The binder covers a patch of NADH pyrophosphatase where exposed strands run beside short helices and loops, mixing hydrophobic side chains with lysines and other polar groups. Every structure and binding outcome described here is computed rather than measured.

Target sequence: MNRIRVIAICIFRNENKILVAEGFDPVKNQSFYRPLGGGIEFGEKSAETVKREIMEEIKAEVTNLDYLGTIENIFVFDGNMGHEIVQVYDGEFVKAHLYQQSEILGMEDDASKFKAVWKEIESFNAGVPLYPDGLQEMLIRLK

Starting binder, an 86-residue minibinder: SNYASEETAQKLARIIALLKRIASSKGELSAAESLEQFYNDAMAAGGVTLEQLEDFADDVEFNLEWLNDDGPDTKEARALLAEVRQ

Backbone model:
């Protein structure tokens, strides 16, 4: 059954770059990027979601959260339709040395591994997009 | 600020060397090199502070978990890490 997910993501800025994880859509044969975050749990405010998910995924404490807005994200991934309401935050790492790491190691709840990298906000395009759609435009406007 | 002892700093250097060897064998050297750079920067600034020590220990532990190796280098690194945390 198709469901609407509610998620929260956090933008970490490093000069003109943001922290993103790489994904791949095998049906589109296309790499893409998205910020870190995850599903909002029952009884949880979305700022709490950001802090919990970032700690779970990369073992990092987040501070100075600022709500940026909400994106309605309707998309196709791996041939399947997805629908998300995305709460978007700006935040900072407490550990300053994370801003010097070219790759930050991450782990999902299911123990699958990923890496997060710093990429320039303006480097994303239709060939290697930033998801959710509309996020790149939002971040450019908020400069 | 309070600094880690010279003995503890030597253990951290050994841990980093072990972590680099493990990571290199898996083609995953970047995070270990970043941690080495953080250590080198701390030493150049006069030593590893106690706050930095906790950060190093946490990062090492997560890196070892992420690499998911059970060889002798990992066992040594975990033993040294336990000493550092006392």
């Amino acid at each position: 059954m198709n469901r609407i997910r509610v998620i929260a993501i956090c933008i970490f800025r490093n000069e003109n770059k943001i922290l993103v994880a790489e994904g791949f859509d095998p049906v589109k044969n296309q790499s893409f990027y998205r910020p870190l975050g995850g599903g909002i749990e029952f009884g949880e405010k979305s700022a709490e979601t950001v802090k919990r998910e970032i700690m779970e995924e990369i073992k990092a404490e987040v501070t100075n959260l600022d709500y940026l807005g909400t994106i309605e994200n309707i998309f196709v991934f791996d041939g399947n339709m997805g629908h998300e309401i995305v709460q978007v935050y700006d935040g900072e790492f407490v550990k300053a040395h994370l801003y010097q790491q070219s790759e930050i190691l991450g782990m999902e709840d299911d123990a699958s591994k990923f890496k997060a990298v710093w990429k320039e906000i303006e480097s994303f395009n239709a060939g290697v997009p930033l998801y959710p759609d509309g996020l790149q435009e939002m971040l450019i406007r908020l400069k | 600020s309070n600094y880690a002892s010279e003995e503890t700093a030597q253990k951290l250097a050994r841990i980093i060397a072990l972590l680099k060897r493990i990571a290199s064998s898996k083609g995953e050297l970047s995070a270990a090199e970043s941690l080495e750079q953080f250590y080198n920067d701390a030493m150049a600034a006069g030593g590893v502070t106690l706050e930095q020590l906790e950060d190093f220990a946490d990062d090492v532990e997560f890196n070892l978990e992420w690499l998911n190796d059970d060889g002798p280098d990992t066992k040594e690194a975990r033993a040294l890490l336990a000493e550092v945390r006392q």

At the start, the binder's third helix lays F62 and W66 across target L105 and M107, while its D55 and D59 face target K95 and H97. Binder F38, on the second helix, also meets H97. A binder loop reaches along target Q101 to L105, and its E28 forms a salt bridge with target K115. All mutations are in the binder.

## Mutant 1: V60I and N68G

V60, in the third helix, makes no lasting contact with the target, and N68, in the following loop, only grazes target K113. This mutant is predicted to be a better binder and becomes the best design so far. Neither new residue holds the target, so contacts do not explain the gain.

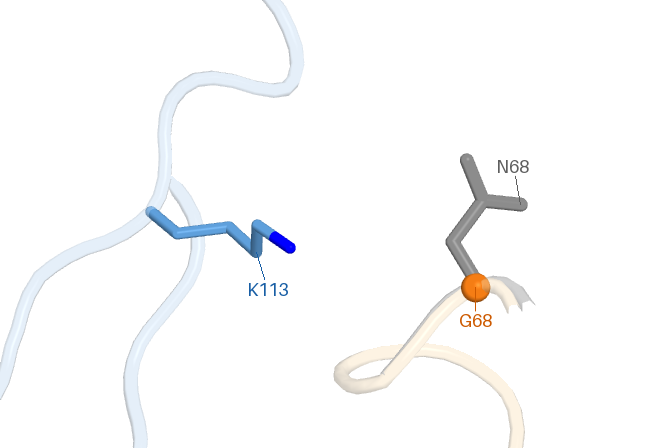
N68G near target K113, with the old side chain gray, the new one orange and target residues blue. Each close-up shows one of several predicted models, with close polar atoms joined by dashes; only those that persist from model to model count as bonds in the text.

## Mutant 2: S30N and F62E

Loop residue S30 hydrogen-bonds to target S102 and rests against E103. F62 lies against target I58, K59, L105, G106 and M107. The computed verdict is a badly impaired binder. N30 bonds to target E103, while E62 keeps only K59. A carboxylate probably cannot replace a ring on this largely nonpolar surface.

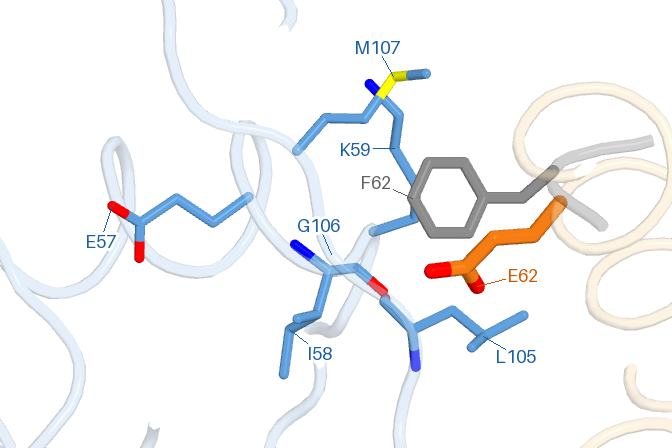
F62E with target I58, K59, L105 and M107.

## Mutant 3: E28R and D55S

E28 pairs with target K115, and D55 sits against target K95 and H97. With these mutations, predicted binding weakens sharply. No reliable bound structure emerges, but removing acids near lysines, and turning one into a like charge, is a plausible cause.

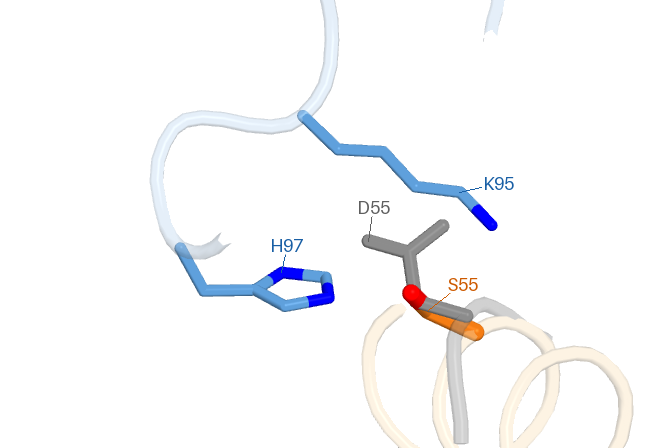
D55S with target K95 and H97.

## Mutant 4: E28A and A31L

E28 supplies the salt bridge to target K115, and nearby A31 touches target L105. For this mutant, binding is expected to deteriorate greatly. L31 still meets L105, but A28 reaches nothing, and binder W66 loses target K115. The missing charge pair is a likely cause, though leucine's bulk may contribute.

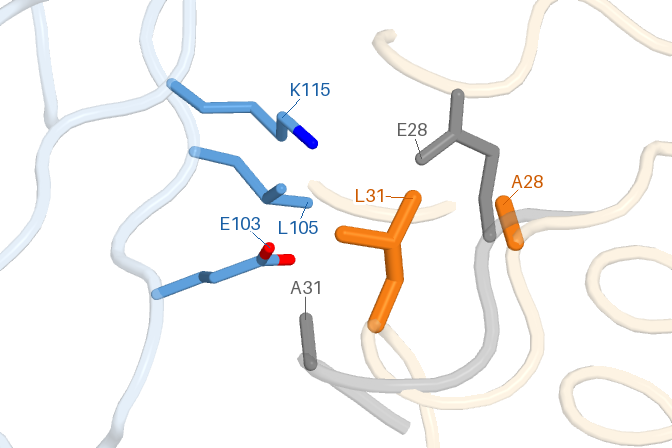
A31L and E28A with target E103, L105 and K115.

## Mutant 5: S34Y and W66F

Loop residue S34 touches target Q101. W66 spans target L105, G106, M107, K113 and K115, and hydrogen-bonds to the G106 backbone. This form is predicted to grip the target far less tightly. Y34 retains Q101, but F66 loses G106 and K115. Phenylalanine is smaller and lacks tryptophan's ring NH, which probably accounts for the lost bond.

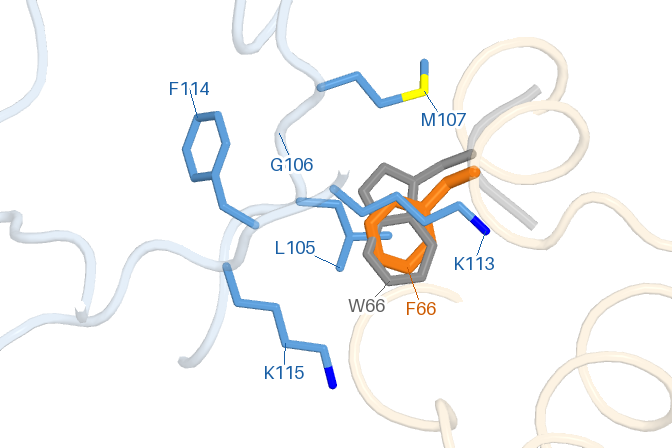
W66F with target L105, G106, M107, K113 and K115.

## Mutant 6: E28K and N63H

E28 pairs with target K115, while N63, in the third helix, brushes target L105. If tested, this mutant is expected to finish far behind the best design so far. H63 settles against L105, but K28 finds no partner. Setting a lysine opposite a lysine probably trades attraction for repulsion.

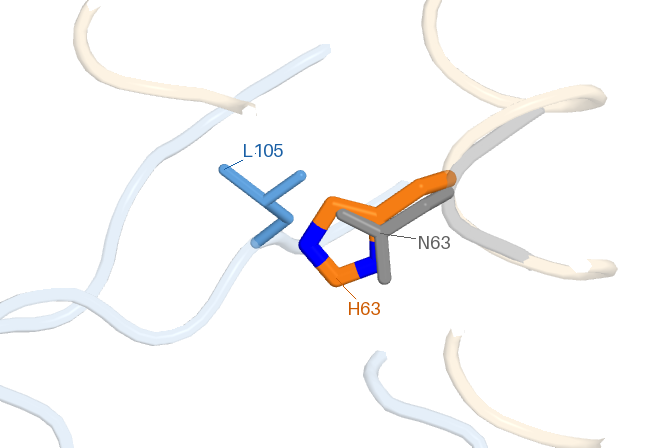
N63H with target L105.

## Mutant 7: D55E and D59E

D55 touches target K95 and H97, and D59 makes a salt bridge to the first and a hydrogen bond to the second. The prediction is a neutral change, and the mutations are not kept. E55 stays against K95, and E59 bonds to H97 without the salt bridge. This polar edge seems to tolerate longer acids.

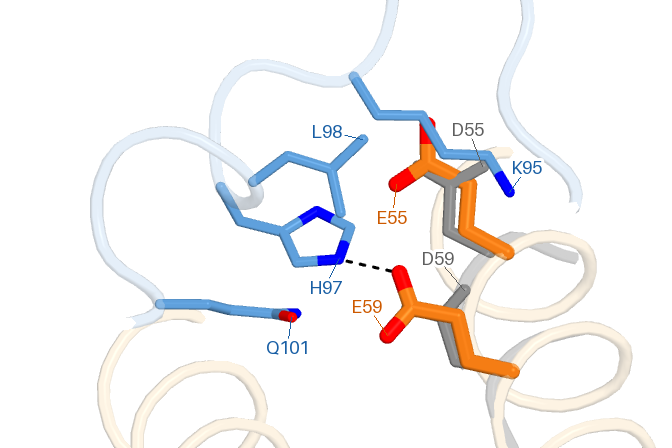
D59E and D55E with target K95, H97 and Q101.

## Mutant 8: Q37R and N63R

Q37, in the second helix, has no persistent partner on the target, and N63 skims target L105. The computed verdict is an improved binder, and both mutations carry forward. R37 stays clear of the target, and R63 lightly touches target Q101 and L105. Binder S30 shifts its hydrogen bond from target S102 to E103, and binder D59 loses its salt bridge. These changes offer no clear explanation.

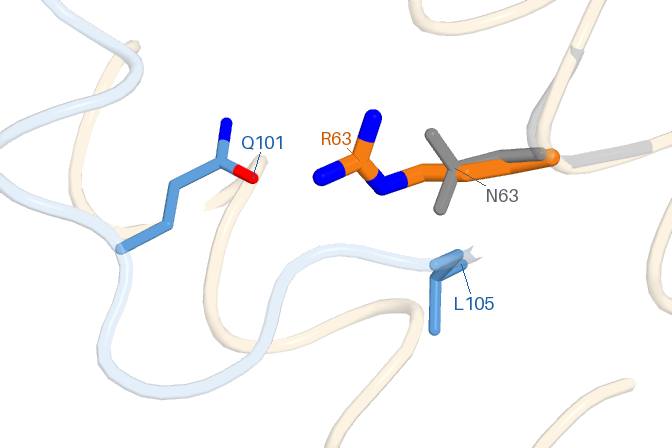
N63R with target Q101 and L105.

## Mutant 9: A31G and F62Y

A31 rests on target L105, and F62 covers target I58, K59, L105 and G106. With this pair, modelled binding weakens greatly. G31 gives up L105, and Y62 bonds to the L105 backbone but leaves I58 and G106. The hydroxyl may pull the ring from its nonpolar seat, and glycine may loosen the loop.

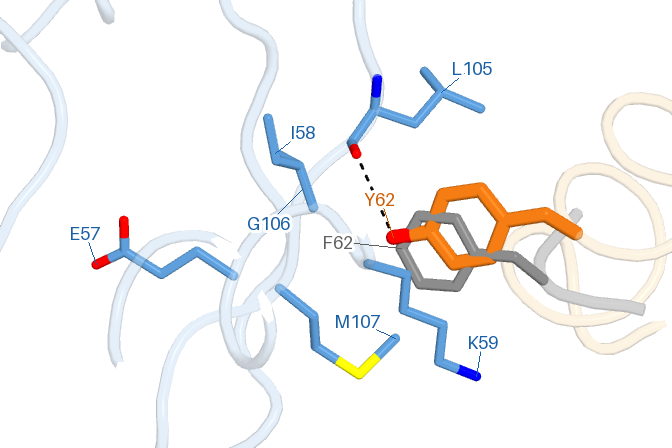
F62Y with target I58, K59, L105 and G106.

## Mutant 10: D55N and F62M

D55 now forms a salt bridge with target K95 and touches H97, while F62 links target I58 and K59 with L105 and G106. Binding is predicted to deteriorate for this mutant. N55 keeps only H97, and M62 only L105. The drop is milder than in the other mutants so far that replace F62, perhaps because methionine is fully nonpolar, though the accompanying mutations differ.

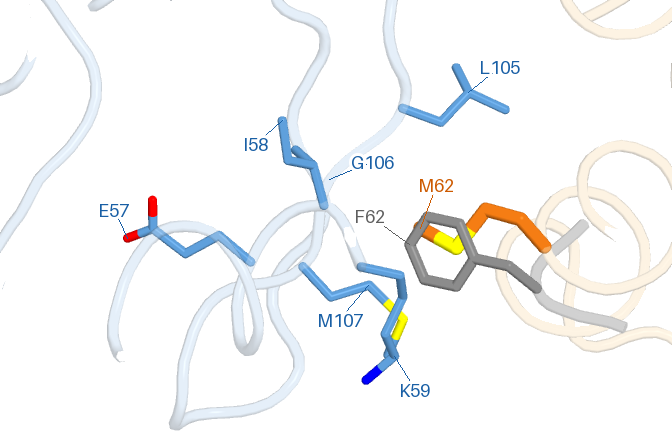
F62M with target I58, K59, L105 and G106.

## Mutant 11: S34D and W66E

S34 lies against target Q101, and W66 stretches over the target strands from L105 to K115. This form is expected to hold the target much less tightly. Its placement is too uncertain to read contacts from. Despite the nearby lysines, glutamate probably cannot make up for tryptophan's broad nonpolar face.

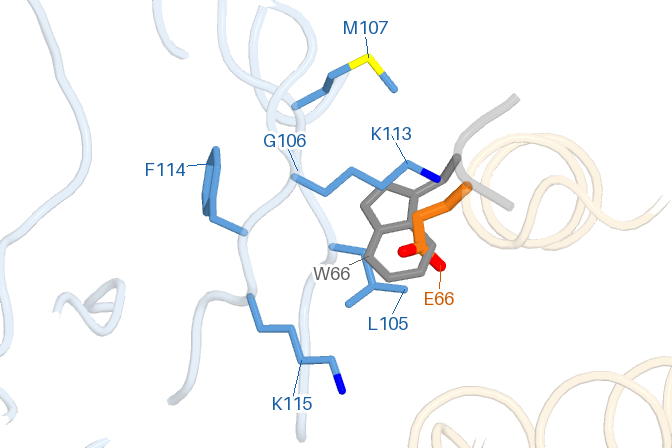
W66E with target L105, M107, K113 and K115.

## Mutant 12: F38V and R63F

F38 leans on target H97, and R63 just reaches target Q101 and L105. In a test, this mutant is predicted to fall far behind the best design so far. The modelling yields no dependable complex. Valine may be too short to reach H97, or phenylalanine may fit poorly beside polar Q101.

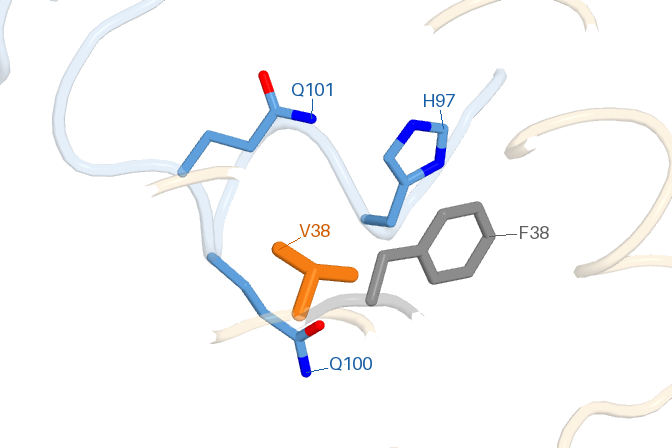
F38V with target H97, Q100 and Q101.

## Mutant 13: E28D, F62N and W66Y

E28 pairs with target K115, while F62 and W66 together cover the target surface from I58 across to K115. This mutant is predicted to be a much worse binder. D28 preserves the salt bridge, but N62 only skims the surface, and Y66 loses target M107, K115 and the G106 bond. The aromatic replacements are therefore the likelier cause.

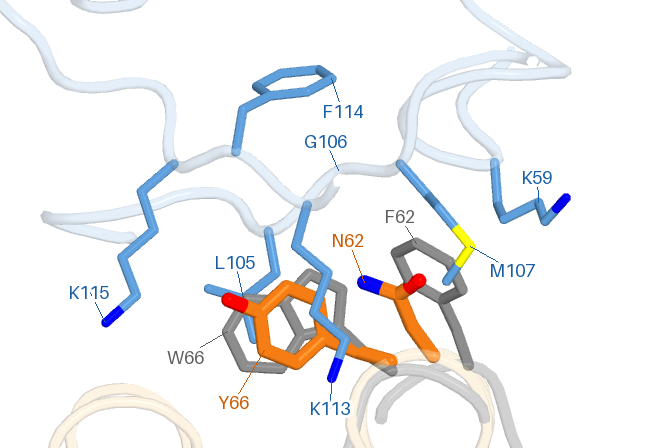
W66Y and F62N with target K59, L105, G106, M107 and K115.

## Mutant 14: E28Q, E65I and L67A

E28 pairs with target K115. In the third helix, E65 and L67 lightly touch target M107 and K113, respectively. The modelled verdict is a severely impaired binder, with no trustworthy bound arrangement. Glutamine keeps glutamate's shape without its charge, again suggesting a need for an acid, although the helix mutations could also matter.

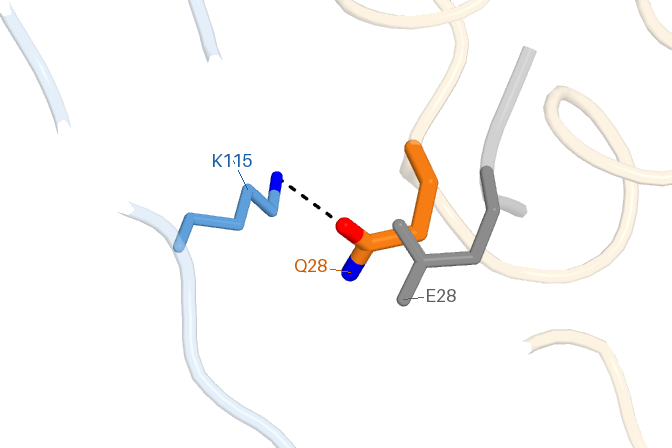
E28Q with target K115.

## Mutant 15: F38Y and E65K

F38 contacts target H97, and E65 grazes target M107. With these mutations, predicted binding holds steady, and neither is kept. Y38 retains H97 and K65 lies along M107, while binder D55, D58 and D59 lose contacts with target K95 or H97. Both mutated positions appear to have some latitude.

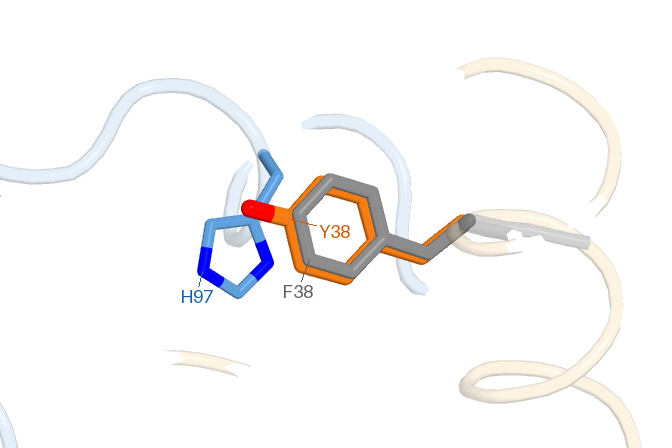
F38Y with target H97.

## Mutant 16: A13K, L18V and F38R

A13 and L18 sit in the first helix without engaging the target, and F38 rests against target H97. Binding is expected to improve for this mutant, which becomes the best design so far. K13 and V18 remain off the interface, and R38 keeps H97. Binder E33 gains target Q101 and a hydrogen bond to the S102 backbone, while binder A31 and D55 lose contacts. The loop's new fit may help, but no single mutation can be credited.

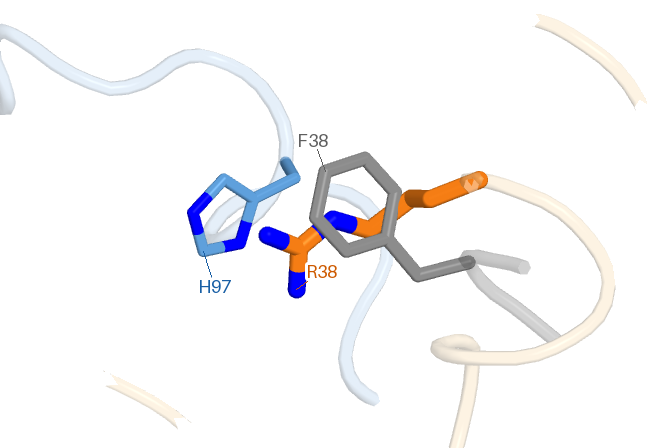
F38R with target H97.

## Mutant 17: E28Q, R37H and W66I

E28 pairs with target K115, R37 brushes target Q100, and W66 now bonds to the backbone of target F114 as well as G106. This form is predicted to grip far less tightly and has no convincing bound structure. Losing the charge pair and the tryptophan ring together probably removes much of the hold on the strands.

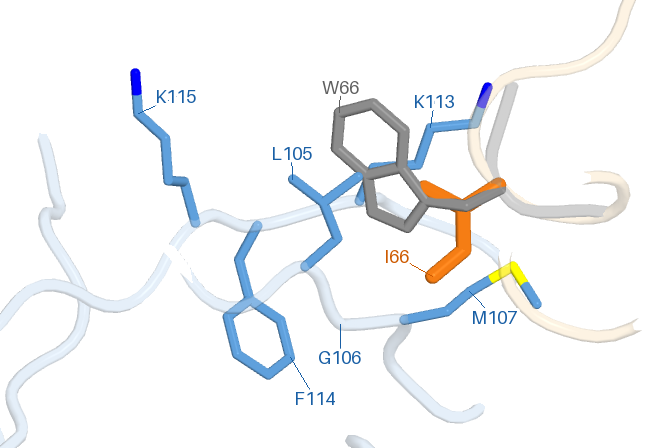
W66I with target L105, G106, M107, F114 and K115.

## Mutant 18: R37Q, R38Q and R63H

R37 skims target Q100, R38 lies against target H97, and R63 now hydrogen-bonds to target Q101. If tested, this mutant is expected to trail far behind the best design so far. Q37 is out of contact, Q38 only grazes the surface, and H63 meets target L105 instead of Q101. Binder S30 also loses target E103, and E33 loses Q101. The arginines' reach or charge may help position the binder.

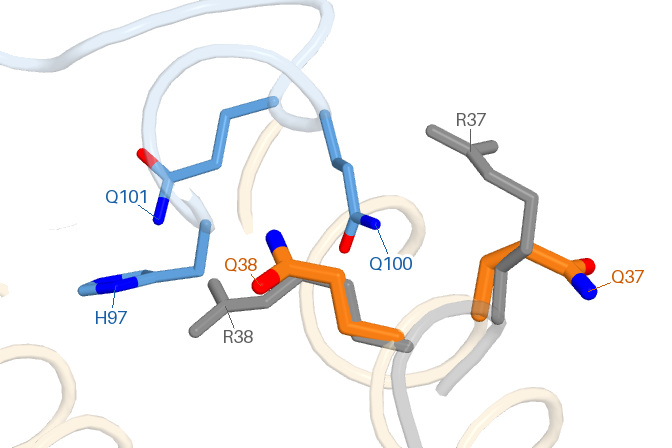
R38Q and R37Q with target H97, Q100 and Q101, the old binder laid onto the new pose.

## Mutant 19: E65T and W66Y

E65 rests against target M107, beside W66 with its broad coverage and backbone bonds. The prediction is a much worse binder. T65 keeps M107, but Y66 retains only target L105 and K113. Tyrosine probably cannot reproduce tryptophan's area and hydrogen-bond geometry, though threonine could also weaken the helix.

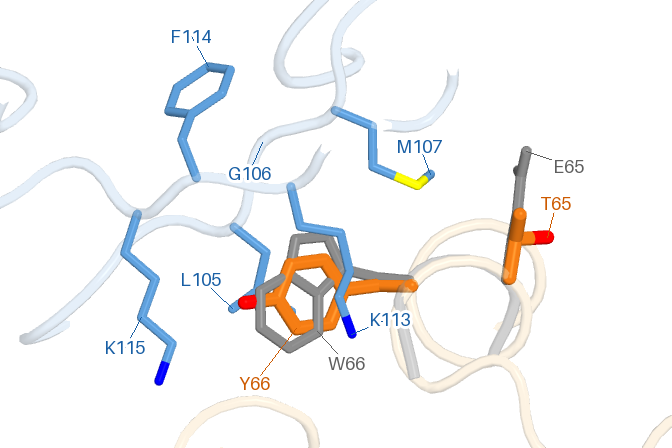
W66Y and E65T with target L105, G106, M107, K113 and K115.

## The best design

Mutant 16 is the overall best, carrying A13K, L18V, Q37R, F38R, V60I, N63R and N68G. It is predicted to bind far better than the starting design, with a confidently modelled interface.

Final sequence: SNYASEETAQKLKRIIAVLKRIASSKGELSAAESLERRYNDAMAAGGVTLEQLEDFADDIEFRLEWLGDDGPDTKEARALLAEVRQ

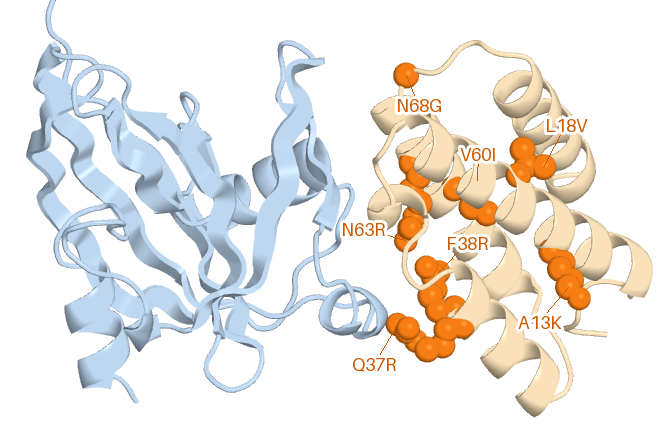
The final complex, with the target pale blue, the binder pale orange and side chains that differ from the start as orange spheres.

## What this target wants

The predictions favor a core of two aromatics and an acid. Binder F62 covers the nonpolar surface of target I58, L105 and M107. Binder W66 spans the strands and bonds to the backbone at target G106 and F114. Binder E28 pairs with target K115. Every mutant that replaces one of these is predicted to bind worse, though each also carries other mutations, so their separate contributions are inferred.

Around that core, the predictions favor long polar side chains, with binder R38 against target H97 and R63 bonding to target Q101. Binder S30 and E33 hydrogen-bond to target E103 and S102, and an acid at binder position 55 suits target K95. There appears to be room for glutamate at binder positions 55 and 59, tyrosine at 38 and lysine at 65.

The predictions argue against a neutral or positive residue at binder position 28, against shrinking either aromatic or swapping it for tyrosine, and against removing the arginines at 37, 38 and 63 together. Every computed gain includes mutations with no direct target contact, so the favored approach is to preserve the core and vary its surroundings.